The binder covered a patch of a cupin type-2 domain-containing protein where strands and loops present a tryptophan, several other nonpolar side chains and scattered charges. It was a 64-residue minibinder that met this surface with two helices.

Target sequence: MKTFKMISISLLGLFLALSANVRAQDPITAAPNVYKKVILDNDKVRVMQVEFAPGDVAPWHSHPDHFAYALTDGKLEITDKDKSPVVAEIKAGEALFLNATTHMAKNIGETTLKMIVTELKATKKN

Starting binder: QDPEFEGYDPSDVSMYQQLKKLFVELIGLIKKTSSKKAKARYIRNAKAVFQQMKQVFAEMKATQ

Predicted starting complex, target first:
């Protein structure tokens, strides 16, 4: 008398069908040809190996606060959302800190640019 | 504002049109490039850009 058949619809399948908003799209999803490898991922940071061959693009993607350490010289055209493109001259051995943003980037140089990008994860409130 | 996109969020339109510009540039590079390795790279880049163009356009329509 308590027995009834429940048809369970998997919410996991529904979750996977809901695409992320492009305005907040993960860099690995948006630009797998550039964001080559996750080399560390913990509760505080995500560290990624990034490589732009000449003419490579990373379309719109979002980062929290992050910094980039350049392994090579290079030249990027970086376009933040709602702003004009800016040319960044990249020098090996230098780092640049960037606030949380949504942007795209293109290697406008003639050589492959290699960087390590580190995202700072939000601090949990206690 | 472009009449084709009248009524859409200007920021979303800008994102879409910048992707379209990148896509056109990549198609040009594909046509000009004789290196198989470079051409394959540009094709991968063009596919990523086009996929995002479709996503941005769909989201623009959904939030209209």
């Amino acid at each position: 008398m308590k027995t009834f058949k429940m048809i369970s619809i998997s919410l996991l399948g529904l979750f996977l069908a809901l695409s992320a908003n492009v305005r907040a799209q993960d860099p690995i999803t948006a630009a797998p040809n550039v964001y080559k490898k996750v080399i560390l991922d913990n509760d505080k940071v995500r560290v990624m190996q990034v490589e732009f061959a000449p003419g490579d693009v990373a379309p719109w993607h979002s980062h929290p606060d992050h910094f980039a350490y350049a392994l090579t010289d290079g030249k990027l055209e970086i376009t933040d959302k709602d702003k004009s493109p800016v040319v960044a001259e990249i020098k090996a051995g230098e780092a640049l800190f960037l606030n949380a943003t949504t942007h795209m980037a293109k290697n406008i140089g003639e050589t492959t640019l290699k960087m390590i990008v580190t995202e700072l994860k939000a601090t949990k409130k206690n | 504002q472009d009449p084709e996109f009248e009524g859409y969020d200007p920021s979303d339109v800008s994102m879409y049109q910048q992707l379209k510009k990148l896509f056109v540039e990549l198609i040009g590079l594909i046509k000009k490039t004789s290196s198989k390795k470079a051409k394959a790279r540009y094709i991968r880049n063009a596919k990523a850009v086009f996929q995002q163009m479709k996503q941005v356009f769909a989201e623009m329509k959904a939030t209209q």

The first helix lay against target Trp60, Met104 and Lys106, while the second ran from target Ala53 and Asp56 past Trp60 to Val22. All structures and binding changes were computed, and none was measured experimentally. Each step mutated the current lead, initially the starting binder, and was compared with it.

## Step 1: R44K+V56R

On the binder's second helix, Arg44 had no steady contact and Val56 touched target Val22. Predicted binding was improved, and this variant became the current lead. Lys44 reached target Asn33 and Arg56 lay against target Trp60. Binder Leu19 and Leu22 gained target Pro59 and Val57, respectively, though Asp12 lost its salt bridge to target Arg23. The added packing may explain the gain, but neither mutation was tested alone.

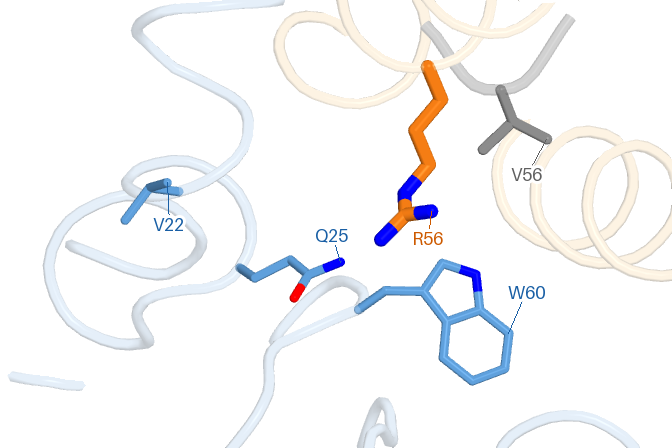
V56R with target Val22, Gln25 and Trp60, showing the old side chain in gray, the new in orange and target residues in blue. In every panel, a dashed line is a polar contact in that particular model; some don't hold up in repeat predictions, and the text doesn't count them.

## Step 2: L19F

Leu19, on the binder's first helix, nestled against target Pro59 and Trp60. Predicted binding was sharply reduced. No reliable binding arrangement emerged, perhaps because a rigid ring was too bulky there.

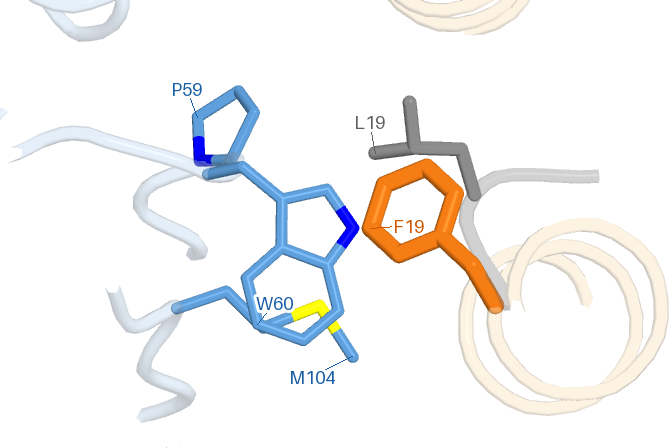
L19F overlaid on the earlier pose, with target Pro59, Trp60 and Met104.

## Step 3: N45V

Binder Asn45, on the second helix, hydrogen-bonded to target Asn33 and the Val57 backbone. The predicted effect was strongly negative, and the binder could not be placed with confidence. Valine's side chain cannot form hydrogen bonds, a plausible cause.

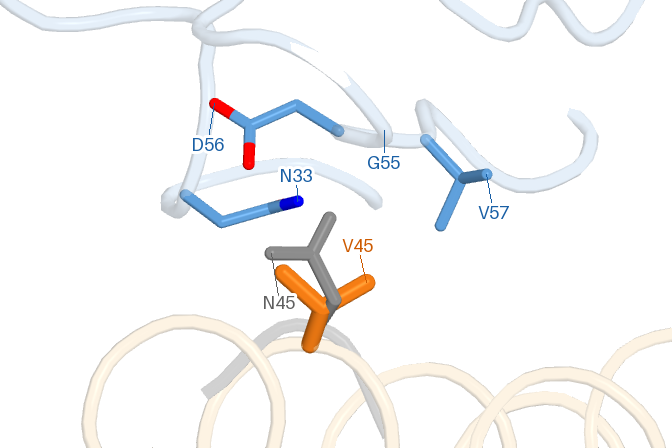
N45V overlaid on the earlier pose, with target Asn33, Asp56 and Val57.

## Step 4: L19Y+K44F

Binder Leu19 touched target Pro59 and Trp60, and Lys44 touched target Asn33. Together the mutations greatly reduced predicted binding, leaving the complex uncertain. A ring at position 19 may again have crowded the site, although K44F could have contributed.

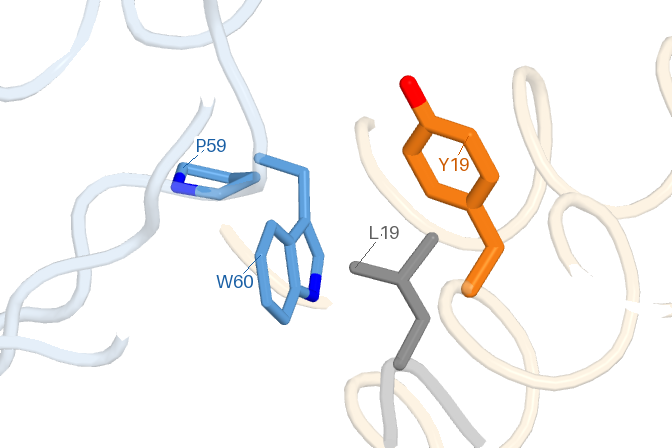
L19Y beside target Pro59 and Trp60.

## Step 5: R41I+Q52I+R56V

Along the binder's second helix, Arg41 touched target Ala53, while Gln52 and Arg56 met target Trp60, the glutamine hydrogen-bonding to its backbone. The predicted effect was strongly negative, with no dependable pose. Isoleucine cannot supply that bond, but any of the mutations might have been responsible.

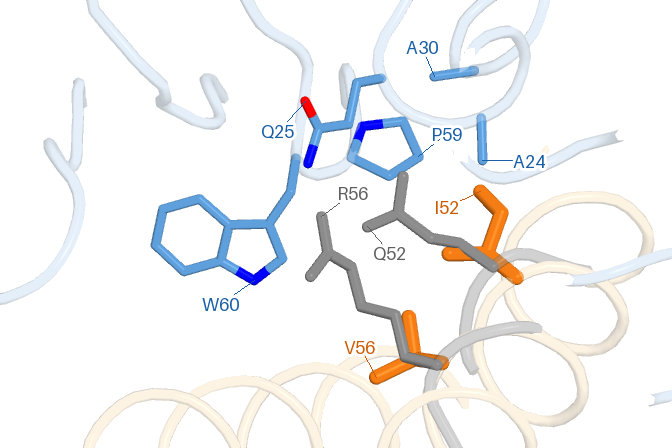
Q52I and R56V overlaid on the earlier pose, with target Gln25, Pro59 and Trp60.

## Step 6: E59Q

Glu59, late in the binder's second helix, only grazed target Asn21. Predicted binding was essentially unchanged, and the mutation was not kept. Gln59 rested on target Val22, and the negative charge seemed dispensable.

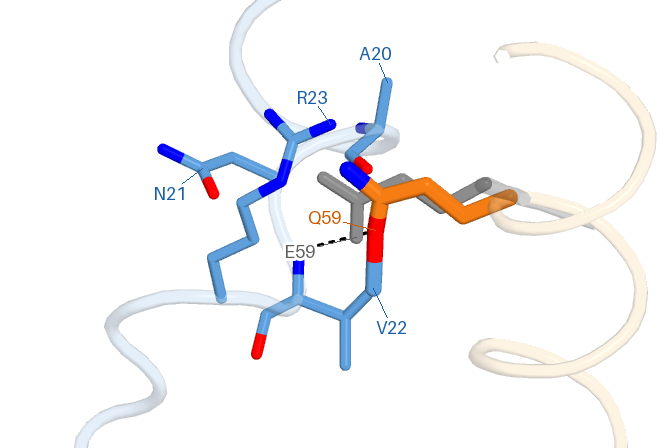
E59Q near target Asn21, Val22 and Arg23.

## Step 7: Q18T+Y42F

Binder Gln18 lay across target Trp60 and Met104, whereas Tyr42 just brushed target Pro54. This pair reduced predicted binding substantially. The binder shifted, with Thr18 retaining only Trp60 and Phe42 meeting target Gly55. Leu19 lost its packing on target Pro59, as did Asn45 on target Val57. Threonine may have been too short, though its effect was not isolated.

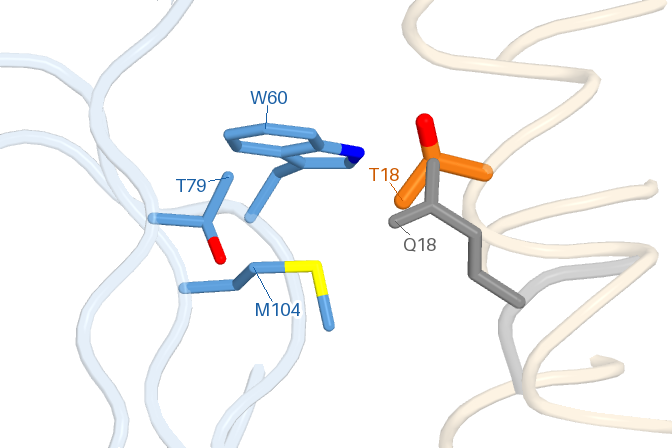
Q18T with target Trp60, Thr79 and Met104.

## Step 8: R41L

Binder Arg41 leaned on target Ala53. With leucine there, predicted binding was greatly reduced and the placement was unreliable. Arginine had paired with target Asp56 in the starting design, so its charge and reach probably mattered.

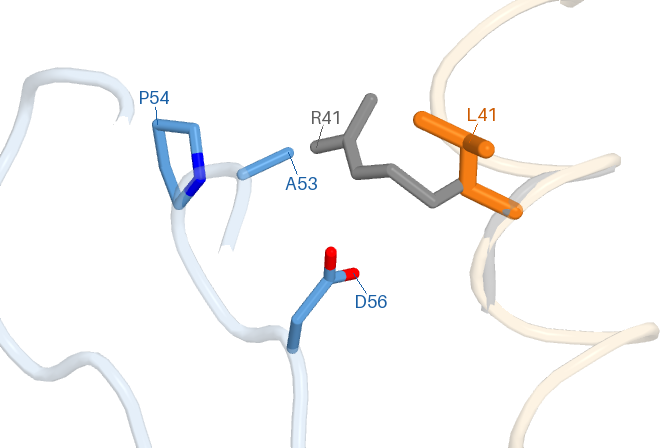
R41L overlaid on the earlier pose, with target Ala53, Pro54 and Asp56.

## Step 9: N45Q

Binder Asn45, which bridged target Asn33 and the Val57 backbone, was lengthened by one carbon. The predicted effect was strongly negative. Gln45 kept the backbone bond but exchanged Asn33 for target Asp56, and binder Leu22 came off Val57. The site appeared to need asparagine's length as well as its amide.

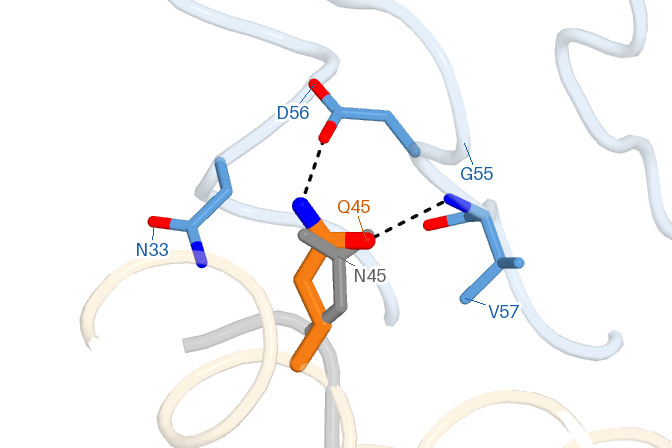
N45Q among target Asn33, Asp56 and Val57.

## Step 10: R41P+E59R

Binder Arg41 contacted target Ala53, and Glu59 skimmed target Asn21. Predicted binding was severely reduced, and no trustworthy complex resulted. Proline may have distorted the helix besides removing a charge, although E59R could share the blame.

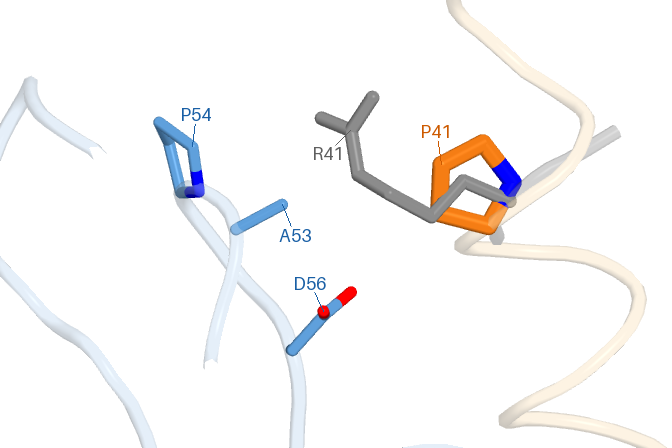
R41P overlaid on the earlier pose, with target Ala53, Pro54 and Asp56.

## Step 11: S11E+R56N+E59R

Binder Ser11 hydrogen-bonded to target Asp82, Arg56 rested on target Trp60, and Glu59 lightly touched target Asn21. A large negative predicted effect followed. Glu11 formed a salt bridge with target Lys81 but sat near the acidic Asp82, Asn56 scarcely reached Trp60, and Arg59 approached target Arg23. Charge repulsion and lost packing could both have contributed.

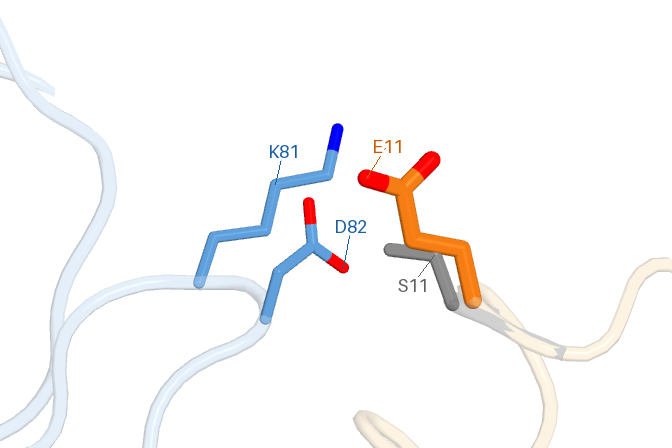
S11E with target Lys81 and Asp82, the old binder overlaid on the new pose.

## Step 12: R41H+N45R+R56L

Binder Arg41 touched target Ala53, Asn45 linked target Asn33 and Val57, and Arg56 met target Trp60. Predicted binding was reduced. His41 hydrogen-bonded to target Asp56, Arg45 formed a salt bridge with it, and Leu56 lay on target Val22. The first helix also gained contacts, but these apparently did not make up for those given up at positions 45 and 56.

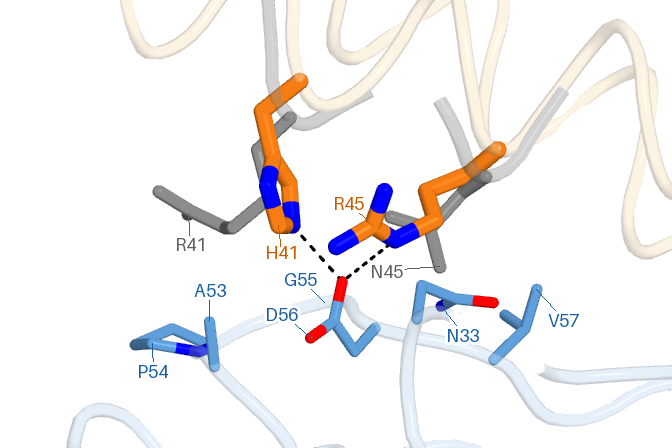
N45R and R41H with target Asn33, Ala53, Asp56 and Val57.

## Step 13: L22H+V49A+A58E

Binder Leu22 touched target Val57 and Lys106, Val49 covered target Val57 and Pro59, and Ala58 had no steady partner. The predicted effect was negative. His22 met target Val57 and Met104, Ala49 hardly reached Pro59, and Glu58 stayed free. Binder Gln18 and Asn45 also lost packing, so a looser fit was a possible cause.

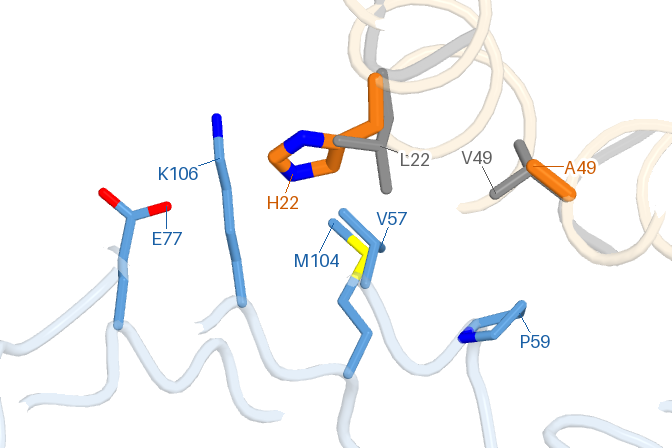
L22H and V49A with target Val57, Pro59, Met104 and Lys106.

## Step 14: L22E+Y42M+A48S

Binder Leu22 sat against target Val57 and Lys106, while Tyr42 and Ala48 grazed target Pro54 and Ala30, respectively. The combination improved predicted binding and became the current lead. Glu22 kept the packing and added a salt bridge to Lys106, Met42 had no steady contact, and Ser48 brushed the surface around target Pro32. The bridge plausibly outweighed repulsion between Glu22 and target Glu77, and between binder Lys21 and target Lys106, but no mutation was isolated.

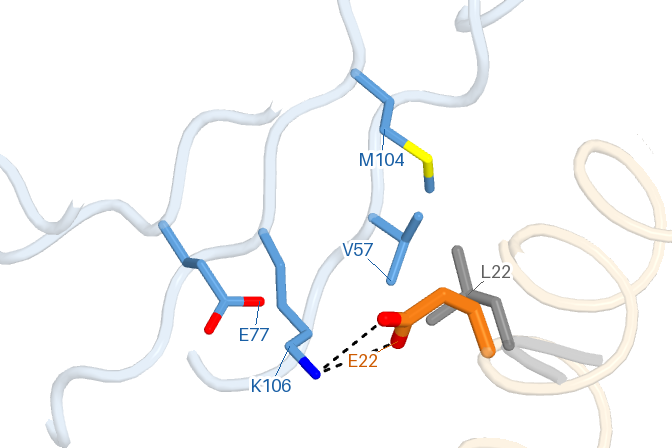
L22E with target Val57, Glu77 and Lys106.

## Step 15: Q18M+E22K+R56Q

Binder Gln18 and Arg56 both touched target Trp60, and Glu22 paired with target Lys106. Predicted binding was heavily reduced, and the binder's position was unresolved. Charge reversal beside Lys106 was a likely contributor, inseparable here from the other mutations.

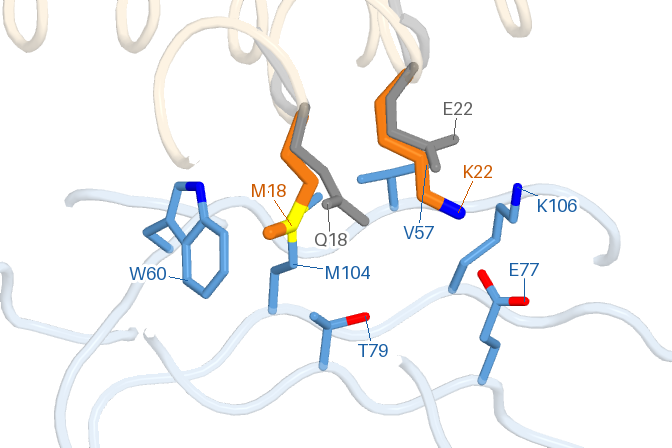
E22K and Q18M overlaid on the earlier pose, with target Trp60, Glu77, Met104 and Lys106.

## Step 16: S48L

Ser48, midway along the binder's second helix, made only glancing contact with target Ala30, Pro32, Asn33 and Pro59. The predicted effect was positive, making this the current lead. Leu48 settled against Pro32 and Asn33, and binder Arg41 gained a hydrogen bond to the target's Pro54 backbone. The larger nonpolar side chain probably filled space that serine had left open.

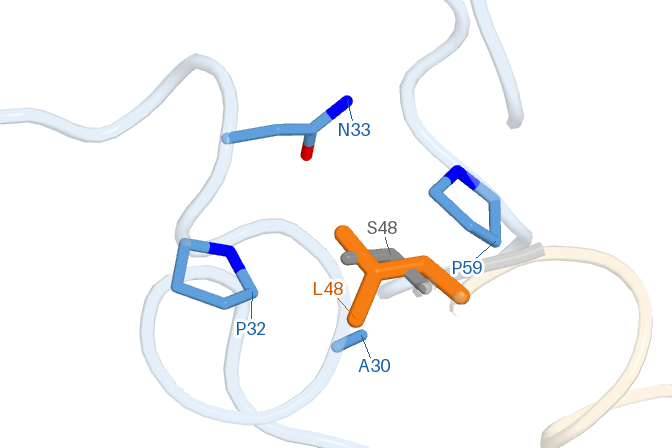
S48L with target Ala30, Pro32, Asn33 and Pro59.

## Step 17: D12L+Q18L

In the current lead, Asp12 again paired with target Arg23, and Gln18 touched target Trp60 and Met104. Predicted binding was about unchanged, so neither mutation was kept. Leu12 had no steady contact, while Leu18 added target Thr79. Binder Leu19 lost target Pro59, and Arg56 lost contacts it had by then made with target Val22. Gains and losses may have been small or offsetting.

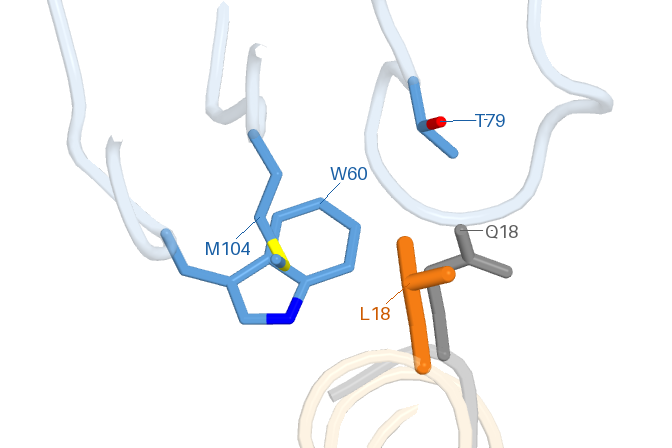
Q18L with target Trp60, Thr79 and Met104.

## Step 18: Q18L

Binder Gln18, on target Trp60 and Met104, was now replaced alone. The predicted effect was roughly neutral, and the current lead stood. Leu18 again kept both partners and added target Thr79, suggesting that packing mattered more here than the amide.

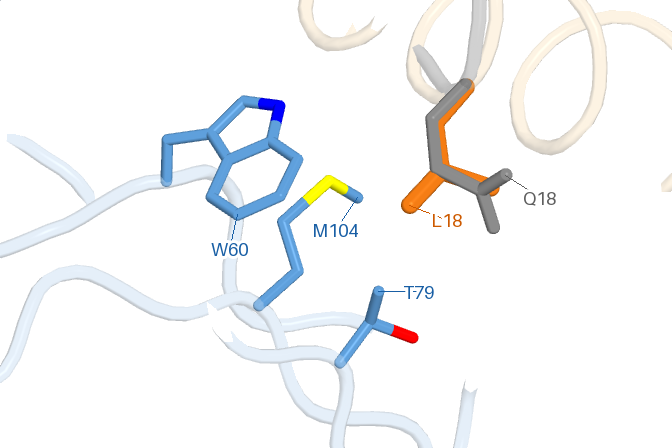
Q18L with target Trp60, Thr79 and Met104, the old binder overlaid on the new pose.

## The overall best and the target's preferences

The best design came from step 16 and carried L22E+Y42M+R44K+A48L+V56R. Its predicted binding was greatly improved over the start, with a confidently modelled interface.

Final binder: QDPEFEGYDPSDVSMYQQLKKEFVELIGLIKKTSSKKAKARMIKNAKLVFQQMKQRFAEMKATQ

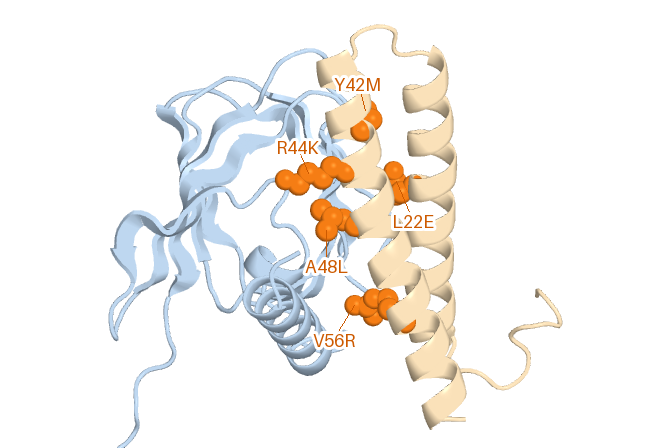
The whole final complex, with the target in pale blue, the binder in pale orange and side chains that differ from the start as orange spheres.

The predictions favored a binder that surrounded target Trp60 with Met15, Leu19, Gln52, Arg56 and either glutamine or leucine at position 18. Nonpolar Leu48 and Val49 extended the packing to target Pro32 and Val57. Around this core, the favored polar residues were Asn45 between target Asn33 and the Val57 backbone, Arg41 by target Asp56, Ser11 by target Asp82, and glutamates at 22 and 25 facing target Lys106. The charges of binder Asp12 and Glu59 appeared optional.

The clearest things to avoid, from single mutations, were phenylalanine at 19, leucine at 41, and valine or glutamine at 45. With less certainty, the combined mutations argued against shorter side chains at 18, 49 and 56, and against bringing further like charges close to target Arg23, Asp82 or Lys106.